Engineer: The target is a nucleotidyltransferase family protein from Rhodothermaceae, possibly a single domain of it.
Target sequence: MPTHNSITGMPRLQPEVQHALAFTRQWLQRAYGERLHHLILYGSQARGEAHAESDVDLILVLQGPVDIATELKRLTVLKLELLDRFGRYVSFQPVDVHTFQDTSHPFFRNVHAEGISLL
Starting nanobody: QVQLVESGGGLVQAGGSLRLSCAASGSTLRVVREGWYRQAPGKERELVAAIRSNGIIRYADSVKGRFTISRDNAKNTVYLQMNSLKPEDTAVYYCNFEYVRVVGGLLERYSYWGKGTPVTVSS
Every structure and every binding outcome discussed here is a computer prediction, not a measurement.

Engineer: Step 1 is Arg30→Lys/Arg33→His in CDR1 with Gly105→Thr/Arg109→Phe in CDR3, counting straight along the nanobody chain. In the starting design, Arg30 touches the target's Leu80 and forms a salt bridge with its Asp84. Arg33 pairs with the target's Glu53, Arg109 pairs with Asp55 and lies against Tyr89, and Gly105 makes a backbone hydrogen bond to Thr76. Claim: this variant and the starting design are predicted to bind about equally. True or false?

Analyst: False; the variant is predicted to bind far worse, so the starting design stays the current lead. The model can't place the variant reliably, which leaves no new contacts to compare. Phe109 has no charge to offer Asp55, a likely contributor, but with four changes at once none can be blamed alone.

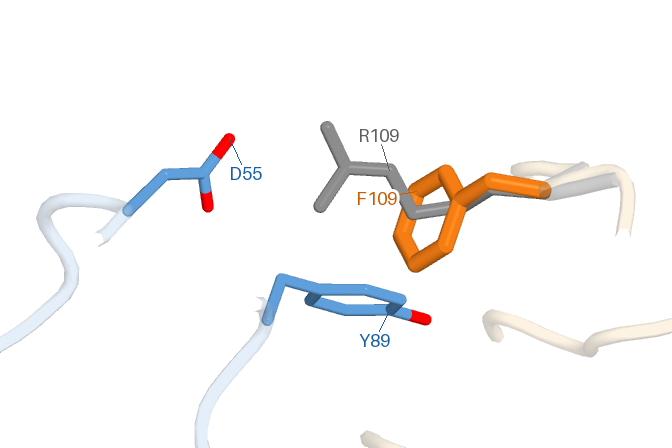
Arg109→Phe in orange over the old arginine in gray, with the variant laid onto the earlier pose and the target's Asp55 and Tyr89 in blue. Only one of the repeated predictions is pictured each time, with dashes for its possible hydrogen bonds; some don't hold up in repeat predictions, and the text doesn't count them.

Engineer: Step 2 is Arg52→Met in CDR2 with Gly105→Ala/Leu107→Trp in CDR3. Arg52 hydrogen-bonds to the backbone of the target's Ala52, pairs with Glu53 and touches Gly87, though it sits near the like-charged Arg88. Gly105 has its backbone bond to Thr76, and Leu107 rests on Lys79 and Leu80. Estimate whether the trio improves, impairs or maintains predicted binding.

Analyst: It likely impairs it, and the lead is unchanged. Met52 holds no lasting contact. Trp107 keeps Lys79 and Leu80, adds Leu83 and Tyr89, and hydrogen-bonds to the backbone of Val90. Ala105 touches Leu72, and its backbone bond moves to Lys79. Meanwhile Leu106 loses Leu72 and Lys73, and Val100 loses Leu83. Trp107's bulk may be what disturbs its neighbours, though the three changes aren't separated.

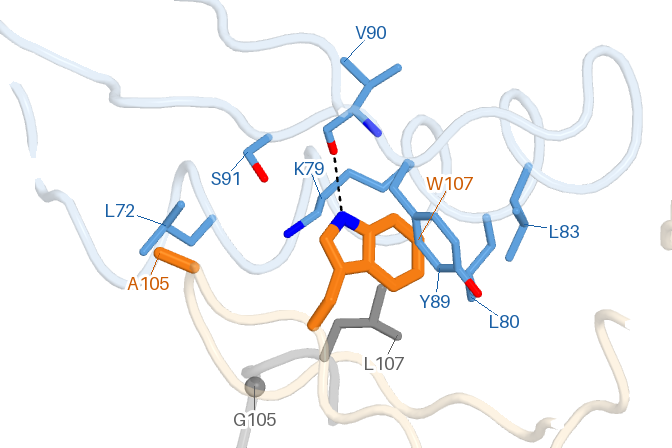
Leu107→Trp and Gly105→Ala, with the old binder laid onto the new pose, near the target's Leu72, Lys79, Leu80, Leu83, Tyr89, Val90 and Ser91.

Engineer: Step 3 is Ser53→Gly in CDR2 with Leu107→Tyr in CDR3. Ser53 only just reaches the target's Leu83, while Leu107 rests on Lys79 and Leu80. What is the impact on predicted binding strength?

Analyst: Predicted binding strength decreases, so the starting design still leads. Gly53 makes no lasting contact. Tyr107 keeps Lys79 and gains Leu83 and Tyr89, but gives up Leu80. As with tryptophan, a large aromatic side chain may suit this spot less well than leucine, though the Ser53 change clouds the comparison.

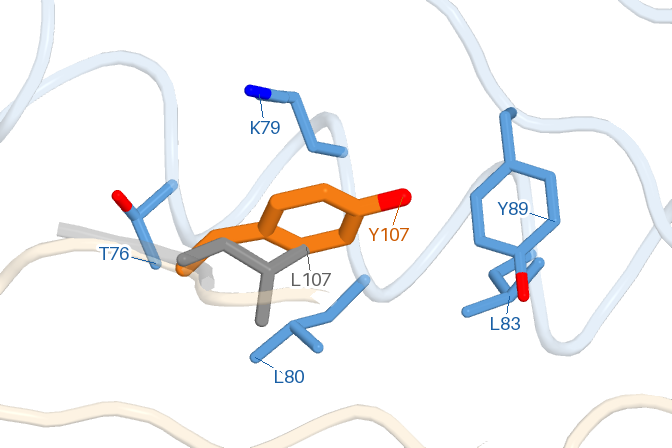
Leu107→Tyr beside the target's Thr76, Lys79, Leu80, Leu83 and Tyr89.

Engineer: Step 4 is Glu98→Met/Val102→Ile, both in CDR3. Glu98 touches nothing on the target, and Val102 just grazes Thr76 and Leu80. I'm tempted to drop this pair from the panel. Would that mean missing a better predicted binder?

Analyst: No, it is predicted to bind about the same, and the current lead is kept. Met98 still touches nothing, and Ile102 grazes the same two residues. Elsewhere, Leu107 gains a backbone hydrogen bond to Thr76 while Arg30 loses its touch on Leu80. Valine and isoleucine are similar greasy side chains, which fits the small effect.

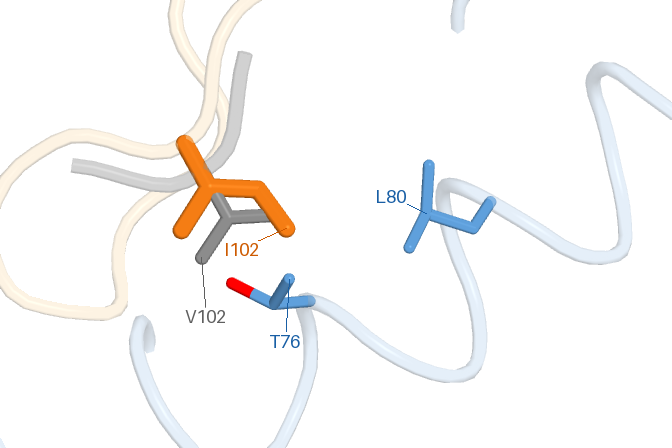
Val102→Ile beside the target's Thr76 and Leu80.

Engineer: Step 5 is Ile56→Ser in CDR2 with Glu98→Gln in CDR3. Neither old residue has a lasting contact with the target. If you have time, could you check whether this pair is predicted to give the target a stronger partner than the current lead?

Analyst: Yes, a stronger partner by prediction, and it becomes the current lead. Ser56 and Gln98 don't touch the target either, so the contacts leave the gain unexplained, and the two changes aren't separated.

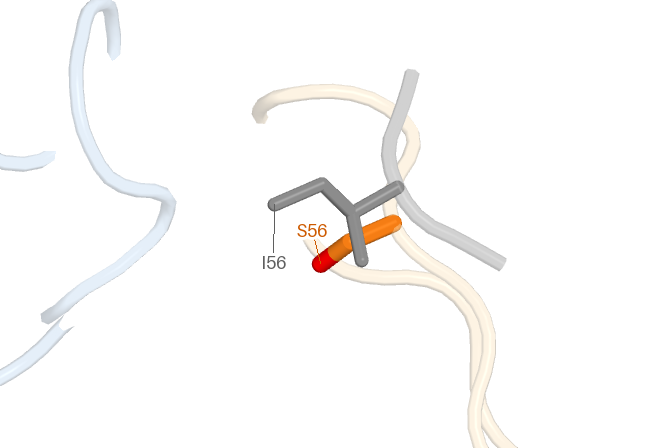
Ile56→Ser, with no target residue close enough to be drawn.

Engineer: Step 6, built on that new lead, is Arg30→Gly in CDR1, Ser53→Asn/Asn54→Gly in CDR2 and Arg109→Trp in CDR3. Arg30 touches Leu80 and pairs with Asp84; Arg109 pairs with Asp55 and lies against Tyr89. Ser53 now hydrogen-bonds to the backbone of the target's Leu83, and Asn54 touches Phe86 and Gly87. Claim: the variant and the current lead are predicted to bind about equally. True or false?

Analyst: False; the variant is predicted to bind far worse, and the lead from step 5 stays. Again there is no dependable placement to read contacts from. Gly30 and Trp109 remove two positive charges that face acidic target residues, a plausible part of the loss, but the four changes can't be told apart.

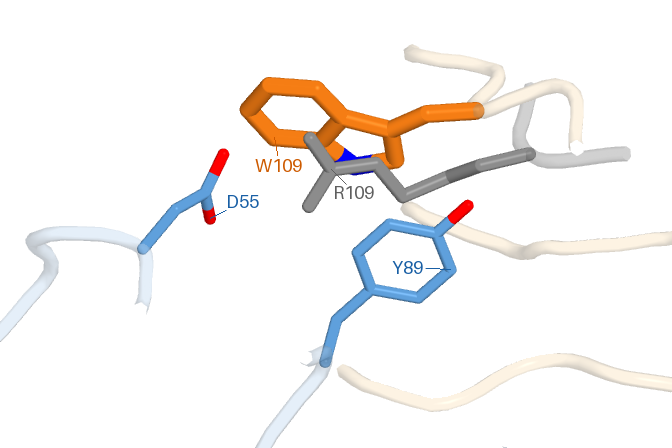
Arg109→Trp laid onto the earlier pose, beside the target's Asp55 and Tyr89.

Engineer: Step 7 is Arg52→Lys/Ser53→Asp in CDR2. Arg52 hydrogen-bonds to the backbones of the target's Ala52 and Gly87, pairs with Glu53, and touches Gly87 and Arg88. Ser53 bonds to the backbone of Leu83. Does the pair improve, impair or maintain predicted binding?

Analyst: It likely impairs it, by a large margin, so the lead doesn't move. Lys52 keeps only its uneasy closeness to Arg88, and Asp53 holds nothing. Arg30, Val32 and the framework's Leu47 lose contacts with Leu80, Leu83 and Glu53 respectively, while Leu107 gains a backbone bond to Thr76. Positive charge alone seems not to replace arginine at 52, though Asp53 may share the blame.

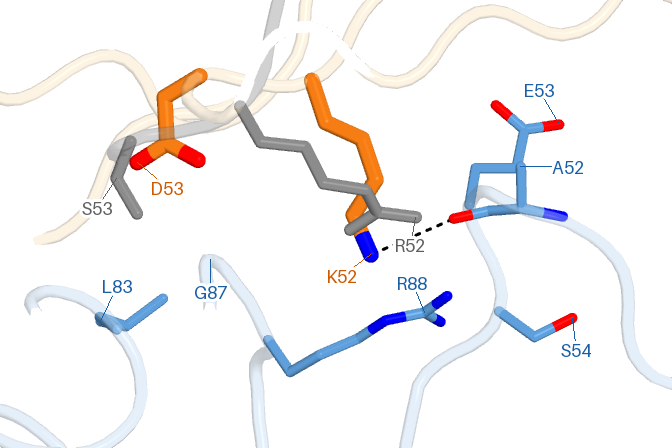
Arg52→Lys and Ser53→Asp near the target's Ala52, Glu53, Ser54, Leu83, Gly87 and Arg88.

Engineer: Step 8 is Ala50→His in CDR2 with Arg109→Trp in CDR3. Ala50 just brushes the target's Glu53; Arg109 has its salt bridge to Asp55 and its contact with Tyr89. Identify the impact on predicted binding strength.

Analyst: Predicted binding strength decreases, and the step 5 design still leads. His50 brushes Ala52 as well as Glu53. Trp109 keeps Tyr89 but loses the salt bridge. Arg33 picks up a salt bridge with Asp55 while losing some of its contact with Glu53. The likely cost is Trp109's missing charge, though His50 came along with it.

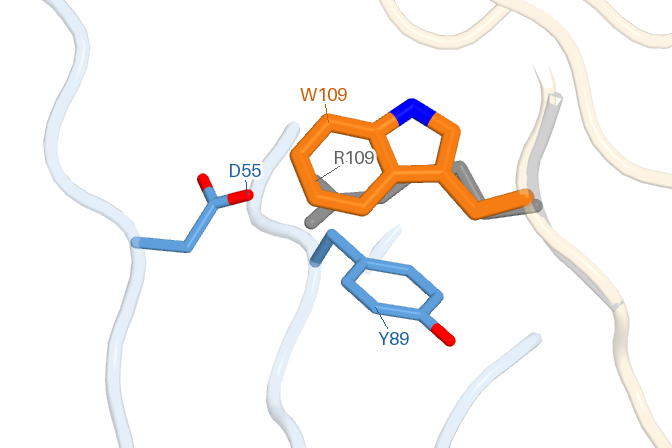
Arg109→Trp beside the target's Asp55 and Tyr89.

Engineer: Step 9 is Arg33→Tyr/Glu34→Gln in CDR1 with Ser53→Ile in CDR2. Arg33 touches the target's Glu53 and pairs with it, Glu34 touches nothing, and Ser53 bonds to the backbone of Leu83. I'm tempted to drop this trio. Would that mean missing a better predicted binder?

Analyst: Yes, keep it; it is predicted to bind better and becomes the current lead. Tyr33 only grazes Glu53, Gln34 touches nothing, and Ile53 lightly meets Leu83 and Asp84. Asn54 gains a hydrogen bond to the backbone of Arg85, while Arg30 loses Leu80 and Val100 loses Tyr89. On balance these contacts don't explain the gain, and no single change can claim it.

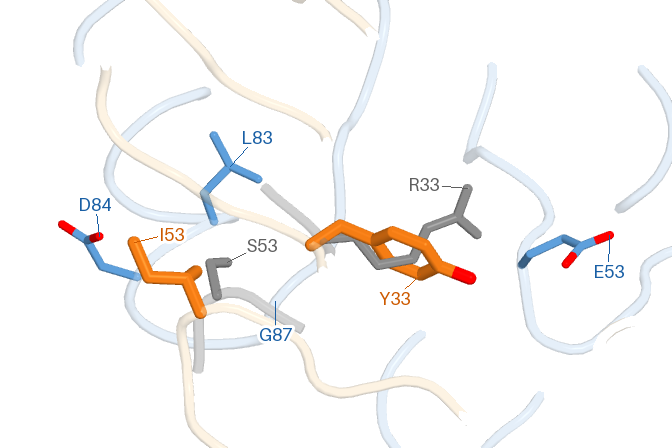
Ser53→Ile and Arg33→Tyr near the target's Glu53, Leu83, Asp84 and Gly87.

Engineer: Step 10, on the step 9 lead, is Arg30→Gly in CDR1, Arg52→Tyr in CDR2 and Gly105→Thr/Arg109→His in CDR3. Arg30 pairs with Asp84, and Arg109 pairs with Asp55 and touches Tyr89. Arg52 bonds to the backbones of Ala52 and Gly87 and touches Gly87 and Arg88, and Gly105 has its backbone bond to Thr76. Is this predicted to be a stronger partner for the target than the current lead?

Analyst: No, a much weaker one by prediction, so the step 9 design remains the lead. The model offers no reliable placement. Gly30 and Tyr52 lack the charge of the arginines they replace, which may contribute, but the four changes can't be separated.

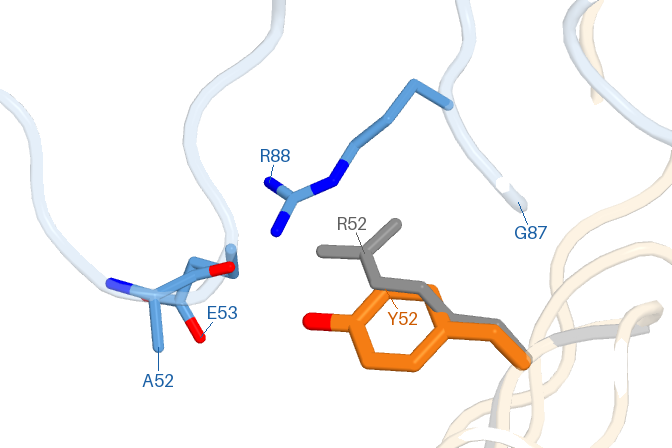
Arg52→Tyr laid onto the earlier pose, near the target's Ala52, Glu53, Gly87 and Arg88.

Engineer: Step 11 is Tyr33→His in CDR1, Arg58→Ile in CDR2 and Val102→Leu/Arg109→Trp in CDR3. Tyr33 grazes Glu53, and Val102 grazes Thr76 and Leu80. Arg58 hydrogen-bonds to the target's Gln14, pairs with Glu16 and touches Ala52, but sits near Arg88. Arg109 holds Asp55 and Tyr89. Claim: predicted binding is about equal to the lead's. True or false?

Analyst: False; the variant is predicted to bind far worse, and the lead stands. Its placement is too uncertain to yield contacts. Ile58 and Trp109 both swap a charged side chain for an uncharged one opposite an acid, a likely factor, yet nothing here isolates either.

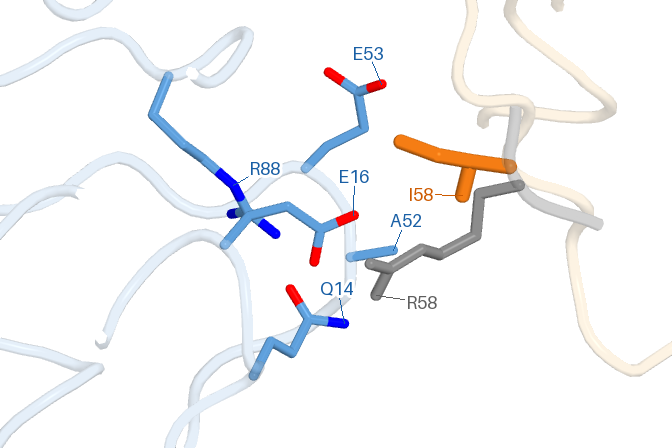
Arg58→Ile near the target's Gln14, Glu16, Ala52, Glu53 and Arg88.

Engineer: Step 12 is Arg30→Gln in CDR1 with Gly104→Asp/Arg109→Tyr in CDR3. Arg30 pairs with Asp84, Gly104 just meets the target's Lys73, and Arg109 holds Asp55 and Tyr89. Estimate the effect on predicted binding: improved, impaired or maintained?

Analyst: Likely impaired, and severely; the lead is still the step 9 design. With no trustworthy placement, the new contacts are unknown. Losing positive charge opposite Asp84 and Asp55 is a reasonable suspect, but the three changes remain tangled.

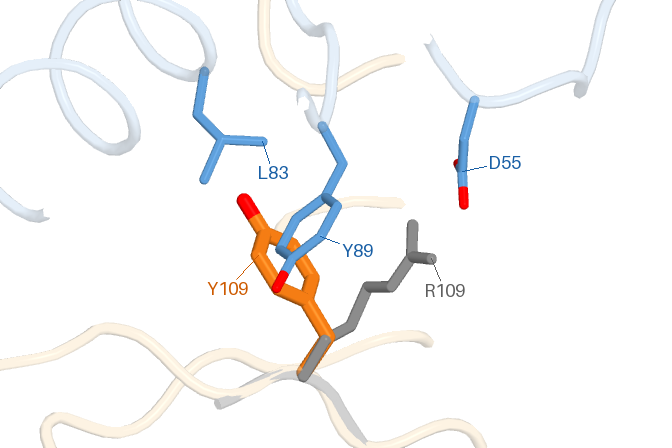
Arg109→Tyr laid onto the earlier pose, near the target's Asp55, Leu83 and Tyr89.

Engineer: Step 13 is Val31→Ile in CDR1 with Arg101→Ser/Arg109→Lys in CDR3. Val31 and Arg101 have no lasting target contact; Arg109 has Asp55 and Tyr89. What happens to predicted binding strength?

Analyst: It is predicted to be essentially unaffected, so the lead is retained. Lys109 keeps both the salt bridge to Asp55 and the contact with Tyr89, while Ile31 and Ser101 touch nothing. Val100 regains Tyr89, and Arg58 is no longer crowded by Arg88. Lysine shares arginine's positive charge, which probably explains why it serves here.

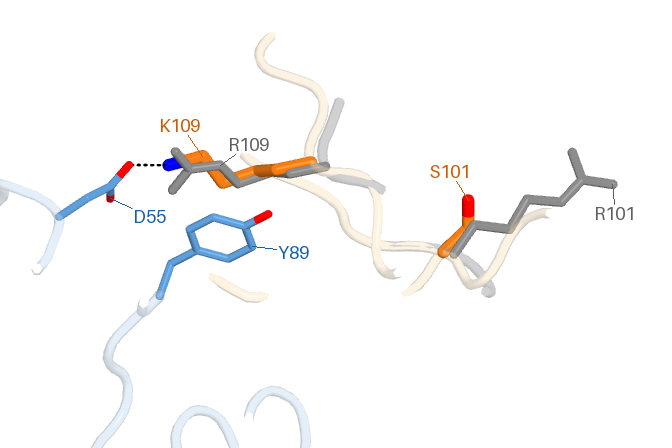
Arg109→Lys and Arg101→Ser, with the target's Asp55 and Tyr89.

Engineer: Step 14 is Ile53→Arg in CDR2 with Leu106→Tyr/Arg109→Tyr in CDR3. Ile53 lightly meets Leu83 and Asp84, Leu106 rests on Leu72 and Lys73, and Arg109 holds Asp55 and Tyr89. If I drop this trio, do I lose a better predicted binder?

Analyst: No, drop it; predicted binding declines sharply, and the lead holds. Yet several contacts are gained: Arg53 pairs with Asp84, Tyr106 adds Ala69 to Leu72 and Lys73, Arg52 pairs with Glu53, and Val32 reaches Tyr89. Asn54 trades Gly87 for Arg85, and Arg58 moves clear of Arg88. Tyr109 keeps Tyr89 but, being uncharged, loses Asp55, which may be part of the cost.

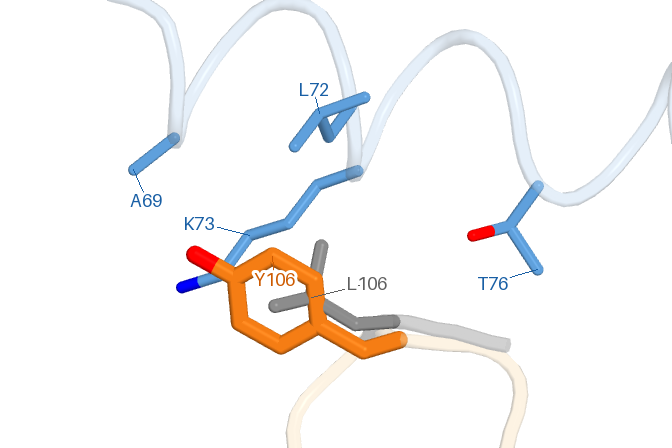
Leu106→Tyr beside the target's Ala69, Leu72, Lys73 and Thr76.

Engineer: Step 15 is Arg58→Asn in CDR2 with Tyr99→Ile/Val103→Ile/Arg109→Lys in CDR3. Arg58 bonds to Gln14, pairs with Glu16 and touches Ala52, all close to Arg88. Tyr99 and Val103 touch nothing, and Arg109 holds Asp55 and Tyr89. Could you check whether this is predicted to be a stronger partner than the current lead?

Analyst: Yes, a stronger one by prediction, and it takes over as the lead. Asn58 merely grazes Gln14, and Ile99 and Ile103 touch nothing. Lys109 again keeps Asp55 and Tyr89, as its positive charge would suggest. Tyr33 now touches Ala52, and Val100 touches Tyr89. Which of the four changes drives the gain is unresolved.

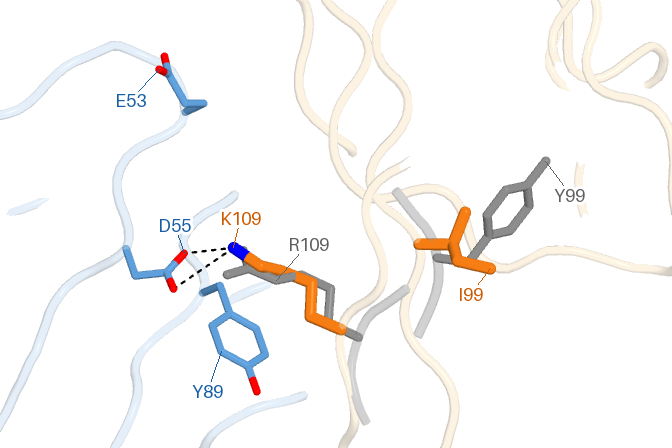
Arg109→Lys and Tyr99→Ile, with the target's Glu53, Asp55 and Tyr89.

Engineer: Which design is best overall?

Analyst: The step 15 design, which is predicted to bind far better than the starting one. It carries the changes from steps 5, 9 and 15.
Final design: QVQLVESGGGLVQAGGSLRLSCAASGSTLRVVYQGWYRQAPGKERELVAAIRINGSINYADSVKGRFTISRDNAKNTVYLQMNSLKPEDTAVYYCNFQIVRVIGGLLEKYSYWGKGTPVTVSS

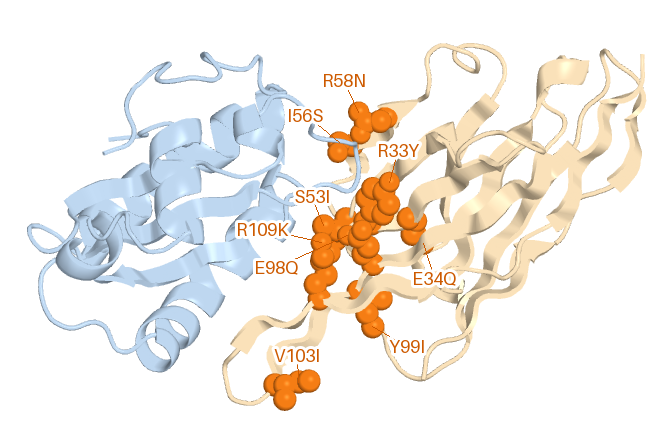
The whole final complex, target in pale blue and binder in pale orange, with side chains that differ from the start as orange spheres.

Engineer: So what does this target want from a binder?

Analyst: The predictions favor positive charge where the target is acidic. At 109, lysine or arginine can pair with Asp55 and touch Tyr89; every variant with Phe, Trp, His or Tyr there ranks lower, always alongside other changes. Arg30 faces Asp84, and no group replacing it does well, even one with lysine. Arg52 is also worth keeping: it grips the backbones of Ala52 and Gly87, and Met, Lys and Tyr all appear in weaker variants.

CDR3 also needs greasy side chains of the right size. Leu106 meets Leu72 and Lys73, and Leu107 meets Lys79, Leu80 and Tyr89. Aromatic replacements at either position come with predicted losses, even when they add contacts. Gly105 is best left alone, since its backbone bonds to Thr76. In CDR2, Asn54 bonds to the backbone of Arg85 and touches Phe86 and Gly87.

Some positions are more open. Tyr33 and Ile53 arrive together in a better design, as does Asn58 in another, so an extra salt bridge isn't always needed. Avoid stripping charge opposite Asp55 or Asp84, and don't judge a change by contact gains alone: step 14 gains several and still falls far behind.